The target is a DNA-binding protein from Eubacteriales, or possibly one domain of it.

Target sequence: MYNRLLNAMKEKNITITQIANLLGCRVATASDKINGVVDCGFYFDEATKIKNVFFPEYDIEYLFQREKRIA

Starting minibinder sequence: SESDEDESKETFKTMKKIAREFKKEGIKHTYDEVRLLYTLVIELGPDDDDEIDSAIASAVSKIKEALKKGEKNPKSAIRRLLREIRRRRRRQ

Structure prediction before any mutation:
Amino acid sequence: MYNRLLNAMKEKNITITQIANLLGCRVATASDKINGVVDCGFYFDEATKIKNVFFPEYDIEYLFQREKRIA
Amino acid sequence: SESDEDESKETFKTMKKIAREFKKEGIKHTYDEVRLLYTLVIELGPDDDDEIDSAIASAVSKIKEALKKGEKNPKSAIRRLLREIRRRRRRQ
Repeated sequence: MYNRLLNAMKEKNITITQIANLLGCRVATASDKINGVVDCGFYFDEATKIKNVFFPEYDIEYLFQREKRIA
Repeated sequence: SESDEDESKETFKTMKKIAREFKKEGIKHTYDEVRLLYTLVIELGPDDDDEIDSAIASAVSKIKEALKKGEKNPKSAIRRLLREIRRRRRRQ
């Protein structure tokens, strides 16, 4: 789960739909990556695009540090 | 702080080198896989940029060989290499 990315999105009013549109994928696909439903996460190019387009003021390491999903 | 910002820039600089090496070898890679290989490279204890570059090239080459031999993905290959590095340290 990308908790730091979710918090940054909330702070800037960036939606999962906007992330999906940027990446050219389905909203469900973006949601599953962000929420840790799928283990693969974002491709390096995808993470770079998200940071550069929506979060230029954030460190990419901060945004994409994953925390384990705890039941 | 400027120190925290400088460390983040250096980390990302190294991660970009890793991503370029993966791309050069035709290996599709996730952010987490790049970050995990970064951990491996740092655990090798390189002293300078040339040693970092050599460690990256060596590791990606080993990952490519593992994938050819049927390893599921780069993540699995990196985890195996990291376990071997850590195992060698314990024996010393």

All structures and binding effects described here were predicted by computation, and none was measured.

## Mutant 1: positions 8, 11 and 31

With Ser8His, Thr11His and Tyr31Glu in the binder, binding was expected to decrease relative to the starting design, which stayed the reference.

In the binder's second helix, Tyr31 had packed against the target's Phe44, Ala47, Ile60 and Phe64 and hydrogen-bonded to its Glu61. Glu31 kept a backbone hydrogen bond to target Phe42 but lost Ile60 and Glu61. In the first helix, His8 rested against target Asp59 and His11 hydrogen-bonded to Glu61, where the old residues had made only glancing contact. Elsewhere, binder Arg35 gained a hydrogen bond to target Gln65, while binder Lys75 lost a salt bridge and came near the target's like-charged Arg66. A carboxylate in a hydrophobic patch was a plausible cost, although no swap was tested alone.

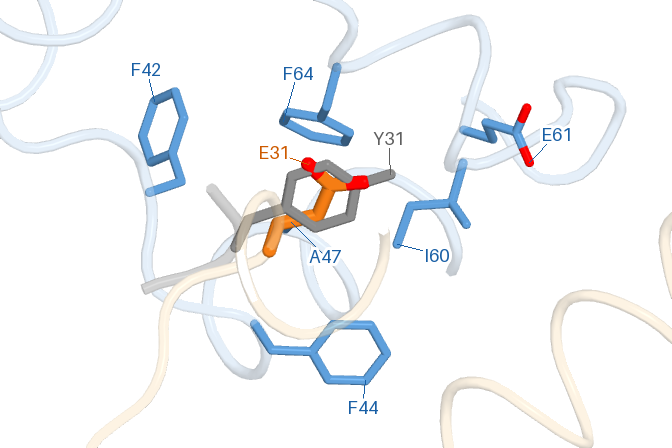
Tyr31Glu, with the old side chain in gray, the new one in orange, and target Phe42, Phe44, Ala47, Ile60, Glu61 and Phe64 in blue. The close-ups each come from a single predicted structure, whose polar contacts are dashed; a bond that most other predictions lack is treated as absent in the text.

## Mutant 2: position 16

The predicted binding outcome for Lys16Met, compared with the reference, was a gain. The swap was carried forward.

Lys16, in the binder's first helix, had only grazed target Phe44, whereas methionine packed against the ring. Binder Phe12 also traded its contact with Phe44 for one with target Thr48. An uncharged, flexible side chain probably suited the edge of this hydrophobic patch better than a charged amine did.

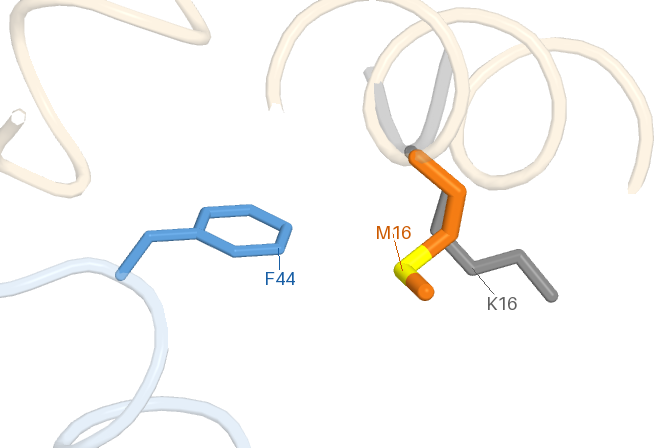
Lys16Met beside target Phe44.

## Mutant 3: positions 12, 28 and 29

In silico, the affinity of the mutant carrying Phe12Tyr, Lys28Arg and His29Pro improved greatly over the reference. It became the new reference, with Met16 retained.

In the loop between the binder's first two helices, Arg28 lay against target Tyr43 as lysine had, and added a salt bridge to target Asp45. Pro29 preserved the backbone hydrogen bond to target Phe44 and may have stiffened the loop. In the first helix, Tyr12 kept the contact with target Ile60 but left Thr48, and binder Ser8 gained a hydrogen bond to target Asp59. Arginine's broad guanidinium group is well suited to meeting both a ring and a carboxylate, but the gain could only be credited to the swaps as a set.

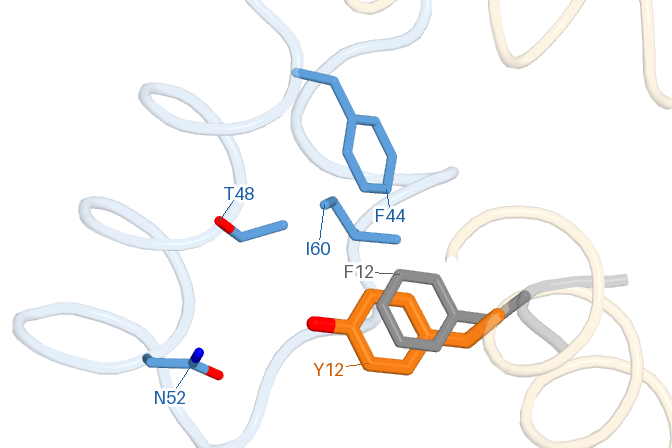
Phe12Tyr with target Phe44, Thr48, Asn52 and Ile60.

## Mutant 4: position 78

I'd call Ile78Gln a heavy loser for predicted binding, and the reference was kept.

Neither residue at this position in the binder's fourth helix made lasting contact with the target, so the contacts offered no explanation. Isoleucine may have helped hold the helices together, a job that polar glutamine would do poorly.

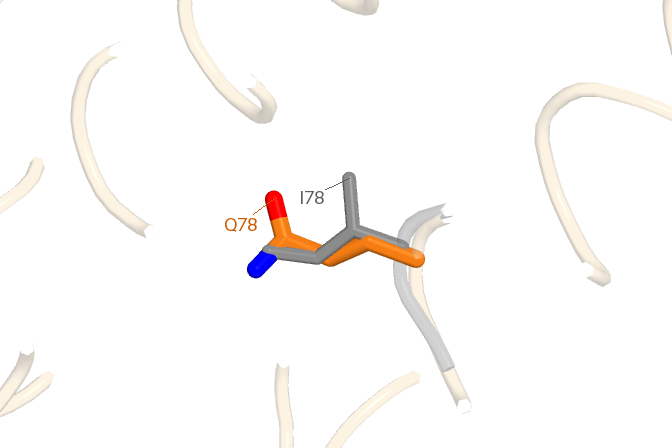
Ile78Gln, with no target residue near enough to be drawn.

## Mutant 5: positions 6, 23 and 78

Once Asp6Glu, Lys23Arg and Ile78Gln were combined, binding was expected to fall far below that of the reference. None was adopted.

None of these binder positions touched the target consistently, before or after. The two first-helix swaps conserved charge, and Ile78Gln had already produced a large predicted loss alone, which made it the likely cause here too.

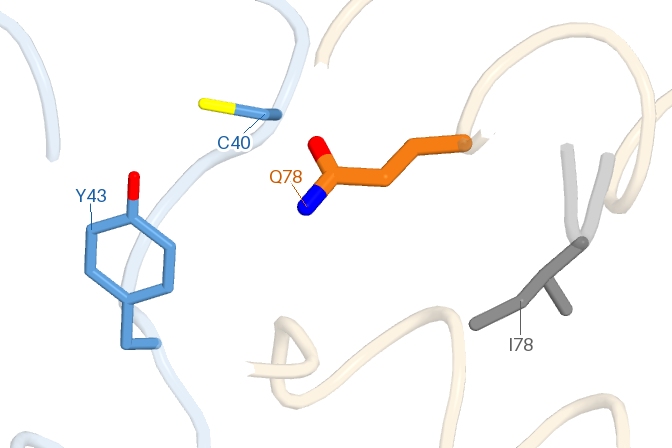
Ile78Gln, with the old binder laid onto the new pose and target Cys40 and Tyr43 drawn.

## Mutant 6: positions 8, 19 and 29

For Ser8Asp, Ala19Arg and Pro29Ala together, the computed outcome against the reference was a loss, so the reference stood.

Binder Ser8 had hydrogen-bonded to target Asp59, and aspartate replaced that bond with two negative charges close together. Arg19 still packed on target Phe44, but brought bulk and charge to a spot that alanine had filled. Ala29 retained the backbone bond to Phe44, though it lacked proline's rigidity. Repulsion from Asp59 was the most visible liability, but any of the swaps could have contributed.

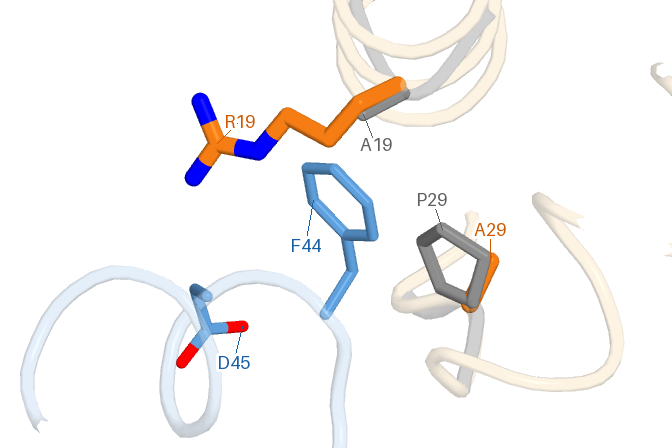
Pro29Ala and Ala19Arg near target Phe44 and Asp45.

## Mutant 7: position 35

The modelled affinity of Arg35Tyr was on par with the reference, and the swap was not taken up.

Arg35, in the binder's second helix, had formed a salt bridge with target Glu61 in the starting design, but by this stage it only brushed that residue. Tyrosine did the same. With so little contact, the position apparently had little need of its charge.

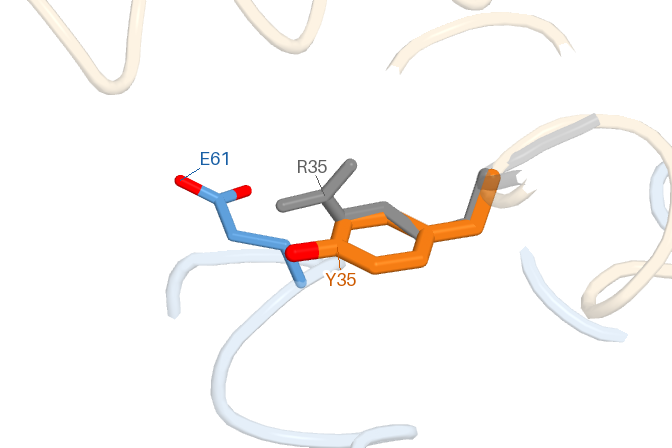
Arg35Tyr near target Glu61.

## Mutant 8: positions 15, 19 and 35

I'd call the combination of Met15Leu, Ala19Ser and Arg35Gln neutral for predicted binding. The reference did not change.

Binder Leu15 and Ser19 packed against target Phe44 just as methionine and alanine had, and Gln35 stayed at the fringe of target Glu61. Leucine preserved the hydrophobic character and serine the small size, which may explain why the surface around Phe44 tolerated them.

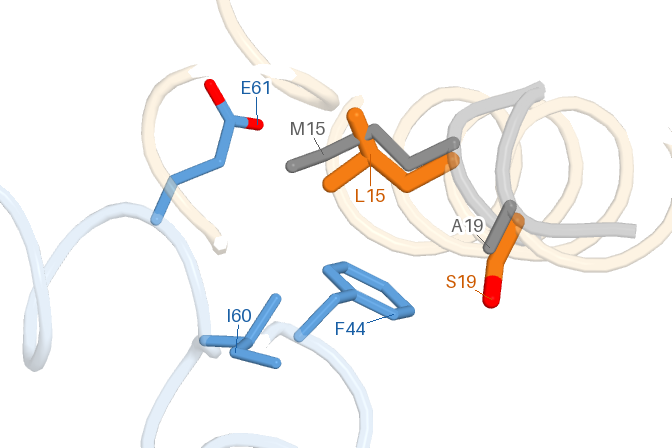
Met15Leu and Ala19Ser with target Phe44, Ile60 and Glu61.

## Mutant 9: position 58

With Ser58Ile, binding was expected to stay level with the reference, which was retained.

This position in the binder's third helix had no persistent contact with the target as either residue. The larger hydrophobic side chain evidently found nothing there to pack against on the target.

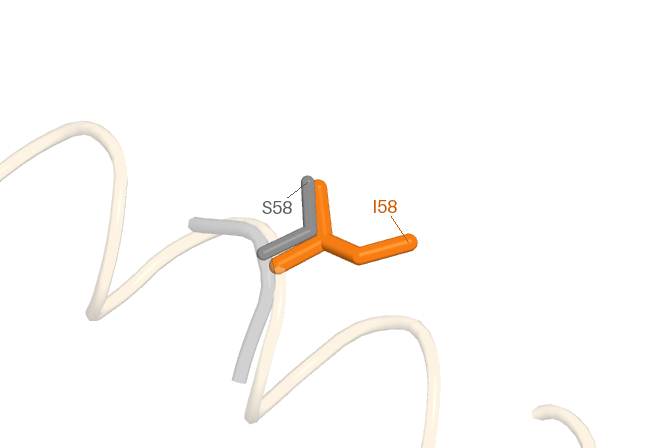
Ser58Ile, with no target residue within drawing range.

## Mutant 10: position 23

The predicted result for Lys23Arg, set against the reference, was a wash, and lysine stayed.

Both side chains were positively charged, and neither reached the target reliably from the binder's first helix. Its neutrality alone strengthened the case against Ile78Gln in mutant 5.

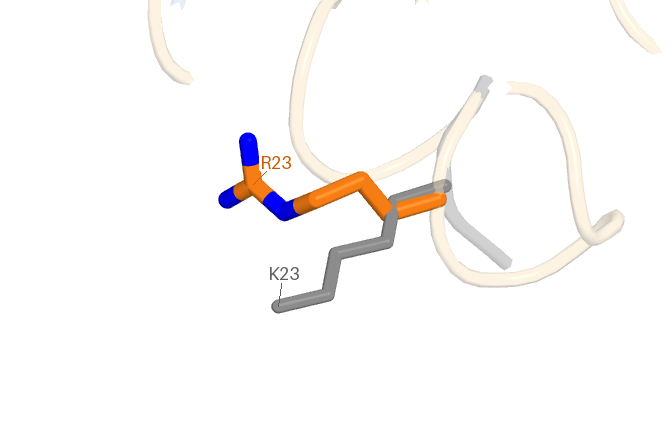
Lys23Arg, with no target residue close enough to show.

## Mutant 11: position 15

In silico, Met15Leu by itself matched the affinity of the reference. It was not carried forward.

Leucine took over methionine's packing against target Phe44, as it had in mutant 8. This binder position seemed to accept a medium-sized hydrophobic side chain whether branched or not.

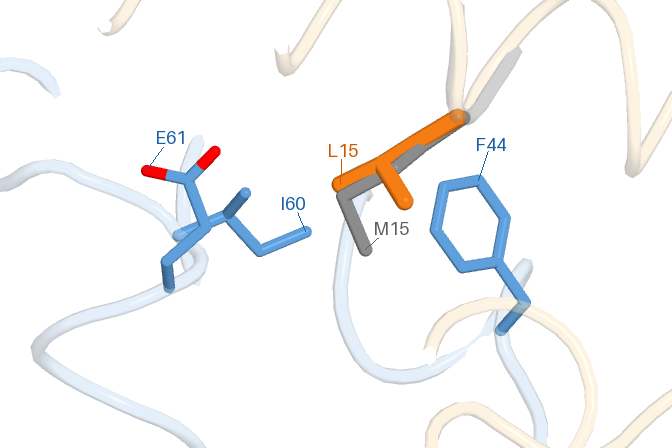
Met15Leu beside target Phe44, Ile60 and Glu61.

## Mutant 12: positions 8, 28 and 29

I'd call Ser8Gln, Arg28Leu and Pro29Phe, taken together, a major loser for predicted binding. The reference held.

Binder Leu28 still lay against target Tyr43 but could not form the salt bridge to Asp45. Gln8 lost serine's hydrogen bond and scarcely reached target Asp59. Phe29 kept the backbone bond to target Phe44 while replacing the loop's proline with a bulky aromatic residue. Other binder residues picked up contacts: Tyr12 packed on Phe44, Lys23 paired with Asp45, and Arg35 paired with Glu61. These did not compensate, which suggested that the particular arrangement at positions 8, 28 and 29 mattered more than simply having salt bridges.

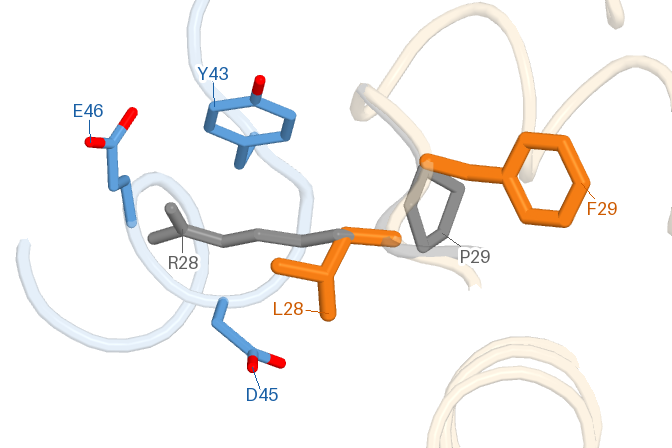
Arg28Leu and Pro29Phe with target Tyr43, Asp45 and Glu46.

## Mutant 13: position 34

Once Val34Thr was introduced, binding was expected to remain about the same as the reference, so valine was kept.

Threonine packed against target Phe44 from the binder's second helix as valine had, and binder Tyr12 also came into contact with that ring. The two side chains have nearly the same branched shape, which probably let the site absorb a hydroxyl group.

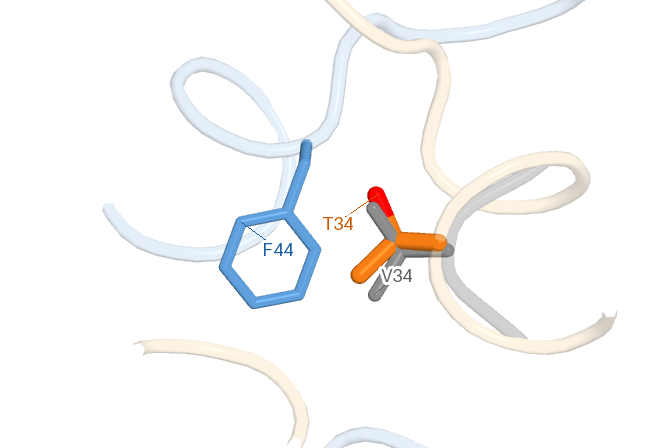
Val34Thr against target Phe44.

## Mutant 14: position 34

The computed outcome for Val34Lys, with the reference as the comparison, was a large loss. The swap was dropped.

Binder Val34 had sat against target Phe44, but the lysine mutant could not be placed on the target with any confidence, leaving its contacts unknown. Since threonine had been tolerated, length and charge were likelier problems than mild polarity.

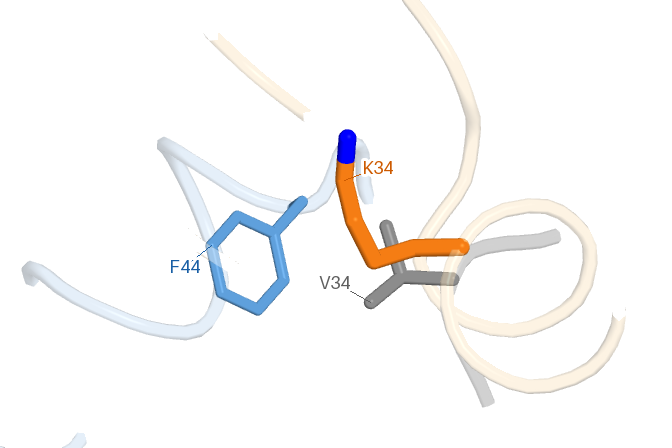
Val34Lys shown with target Phe44.

## Mutant 15: positions 11, 28 and 31

With Thr11Tyr, Arg28Asn and Tyr31Phe, modelled affinity declined relative to the reference, which stayed in place.

Binder Phe31 reproduced tyrosine's packing on target Phe44, Ala47, Ile60 and Phe64, along with the backbone bond to Phe42. Tyr11 packed against target Glu61, which threonine had hardly reached. Asn28 stayed on target Tyr43 but gave up the salt bridge to Asp45. Binder Lys23 paired with Asp45 instead, and binder Arg35 hydrogen-bonded to target Gln65. As in mutant 12, a predicted loss accompanied the removal of Arg28 despite Lys23 stepping in. That pointed to the arginine, although neither mutant isolated it.

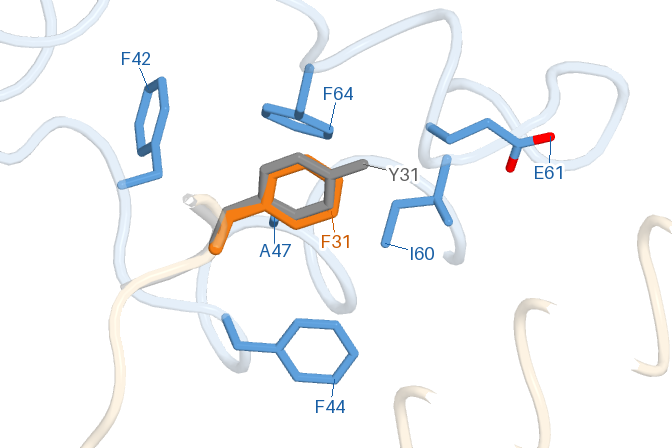
Tyr31Phe among target Phe42, Phe44, Ala47, Ile60, Glu61 and Phe64.

## Mutant 16: positions 16, 40 and 73

I'd call Met16Gln, Leu40Ala and Asn73Thr jointly neutral for predicted binding, and they were left out of the reference.

Binder Gln16 packed on target Phe44 as methionine had, and binder Tyr12 gained a contact with target Lys51. Position 40 in the binder's second helix and position 73 in a loop had no stable target contact either way. Glutamine's apparent fit suggested that the benefit of Lys16Met came from an uncharged side chain lying on the ring, rather than from methionine specifically.

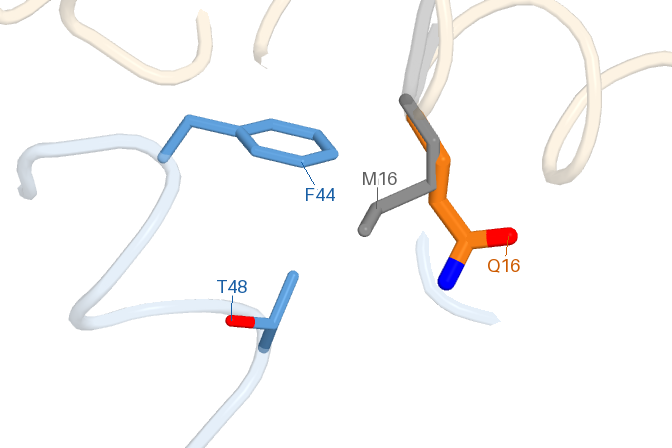
Met16Gln near target Phe44 and Thr48.

## Mutant 17: position 79

With Arg79Asn, binding was expected to hold level with the reference, and arginine was retained.

Arg79, in the binder's fourth helix, had only skimmed target Ile70, and asparagine made no regular contact. So marginal an interaction seemed to contribute little.

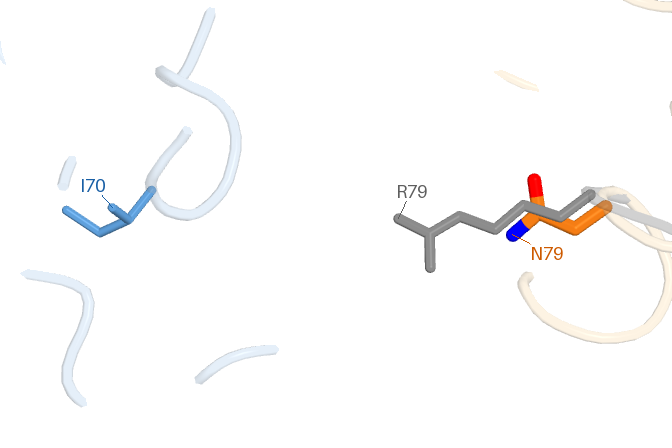
Arg79Asn near target Ile70.

## What the predictions favored

The best design was mutant 3, which carried Phe12Tyr, Lys16Met, Lys28Arg and His29Pro. It was predicted to bind far better than the start, with a confidently modelled interface.

Final sequence: SESDEDESKETYKTMMKIAREFKKEGIRPTYDEVRLLYTLVIELGPDDDDEIDSAIASAVSKIKEALKKGEKNPKSAIRRLLREIRRRRRRQ

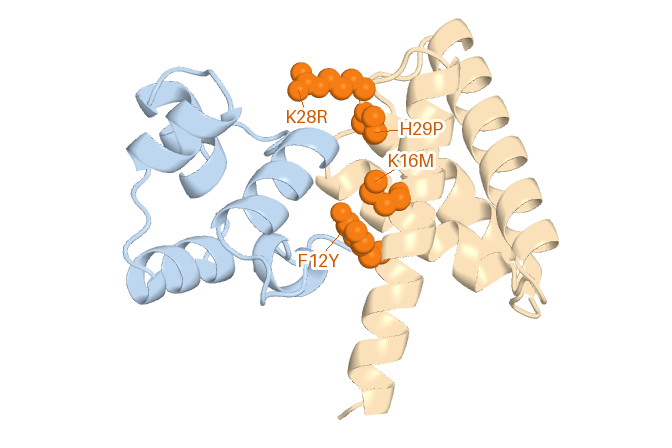
The whole final complex, with the target in pale blue, the binder in pale orange, and side chains that differ from the start as orange spheres.

The predictions favored a binder built around target Phe44, enclosing it with uncharged side chains at binder positions 15, 16, 19, 31 and 34. Methionine or leucine served at 15, and methionine or apparently glutamine at 16. Small residues suited 19, and a short branched one suited 34. An aromatic ring at 31 extended the packing to target Ala47, Ile60 and Phe64, with binder Tyr12 also covering Ile60.

Around that core, backbone hydrogen bonds joined binder 29 to target Phe44 and binder 31 to target Phe42. The favored loop had Pro29, with Arg28 and Thr30 against target Tyr43 and Arg28 paired with target Asp45. Binder Ser8 hydrogen-bonded to target Asp59, and binder Asp32 formed a salt bridge with target Arg66. Swaps at binder positions 23, 35, 58 and 79 made little predicted difference.

The clearest things to avoid were lysine at binder position 34 and glutamine in place of Ile78, even though the latter lay outside the interface. Lysine at 16 was also less favored than methionine. On the weaker evidence of combined swaps, the predictions argued against an acid at 8 or 31, arginine at 19, and giving up Arg28 or Pro29.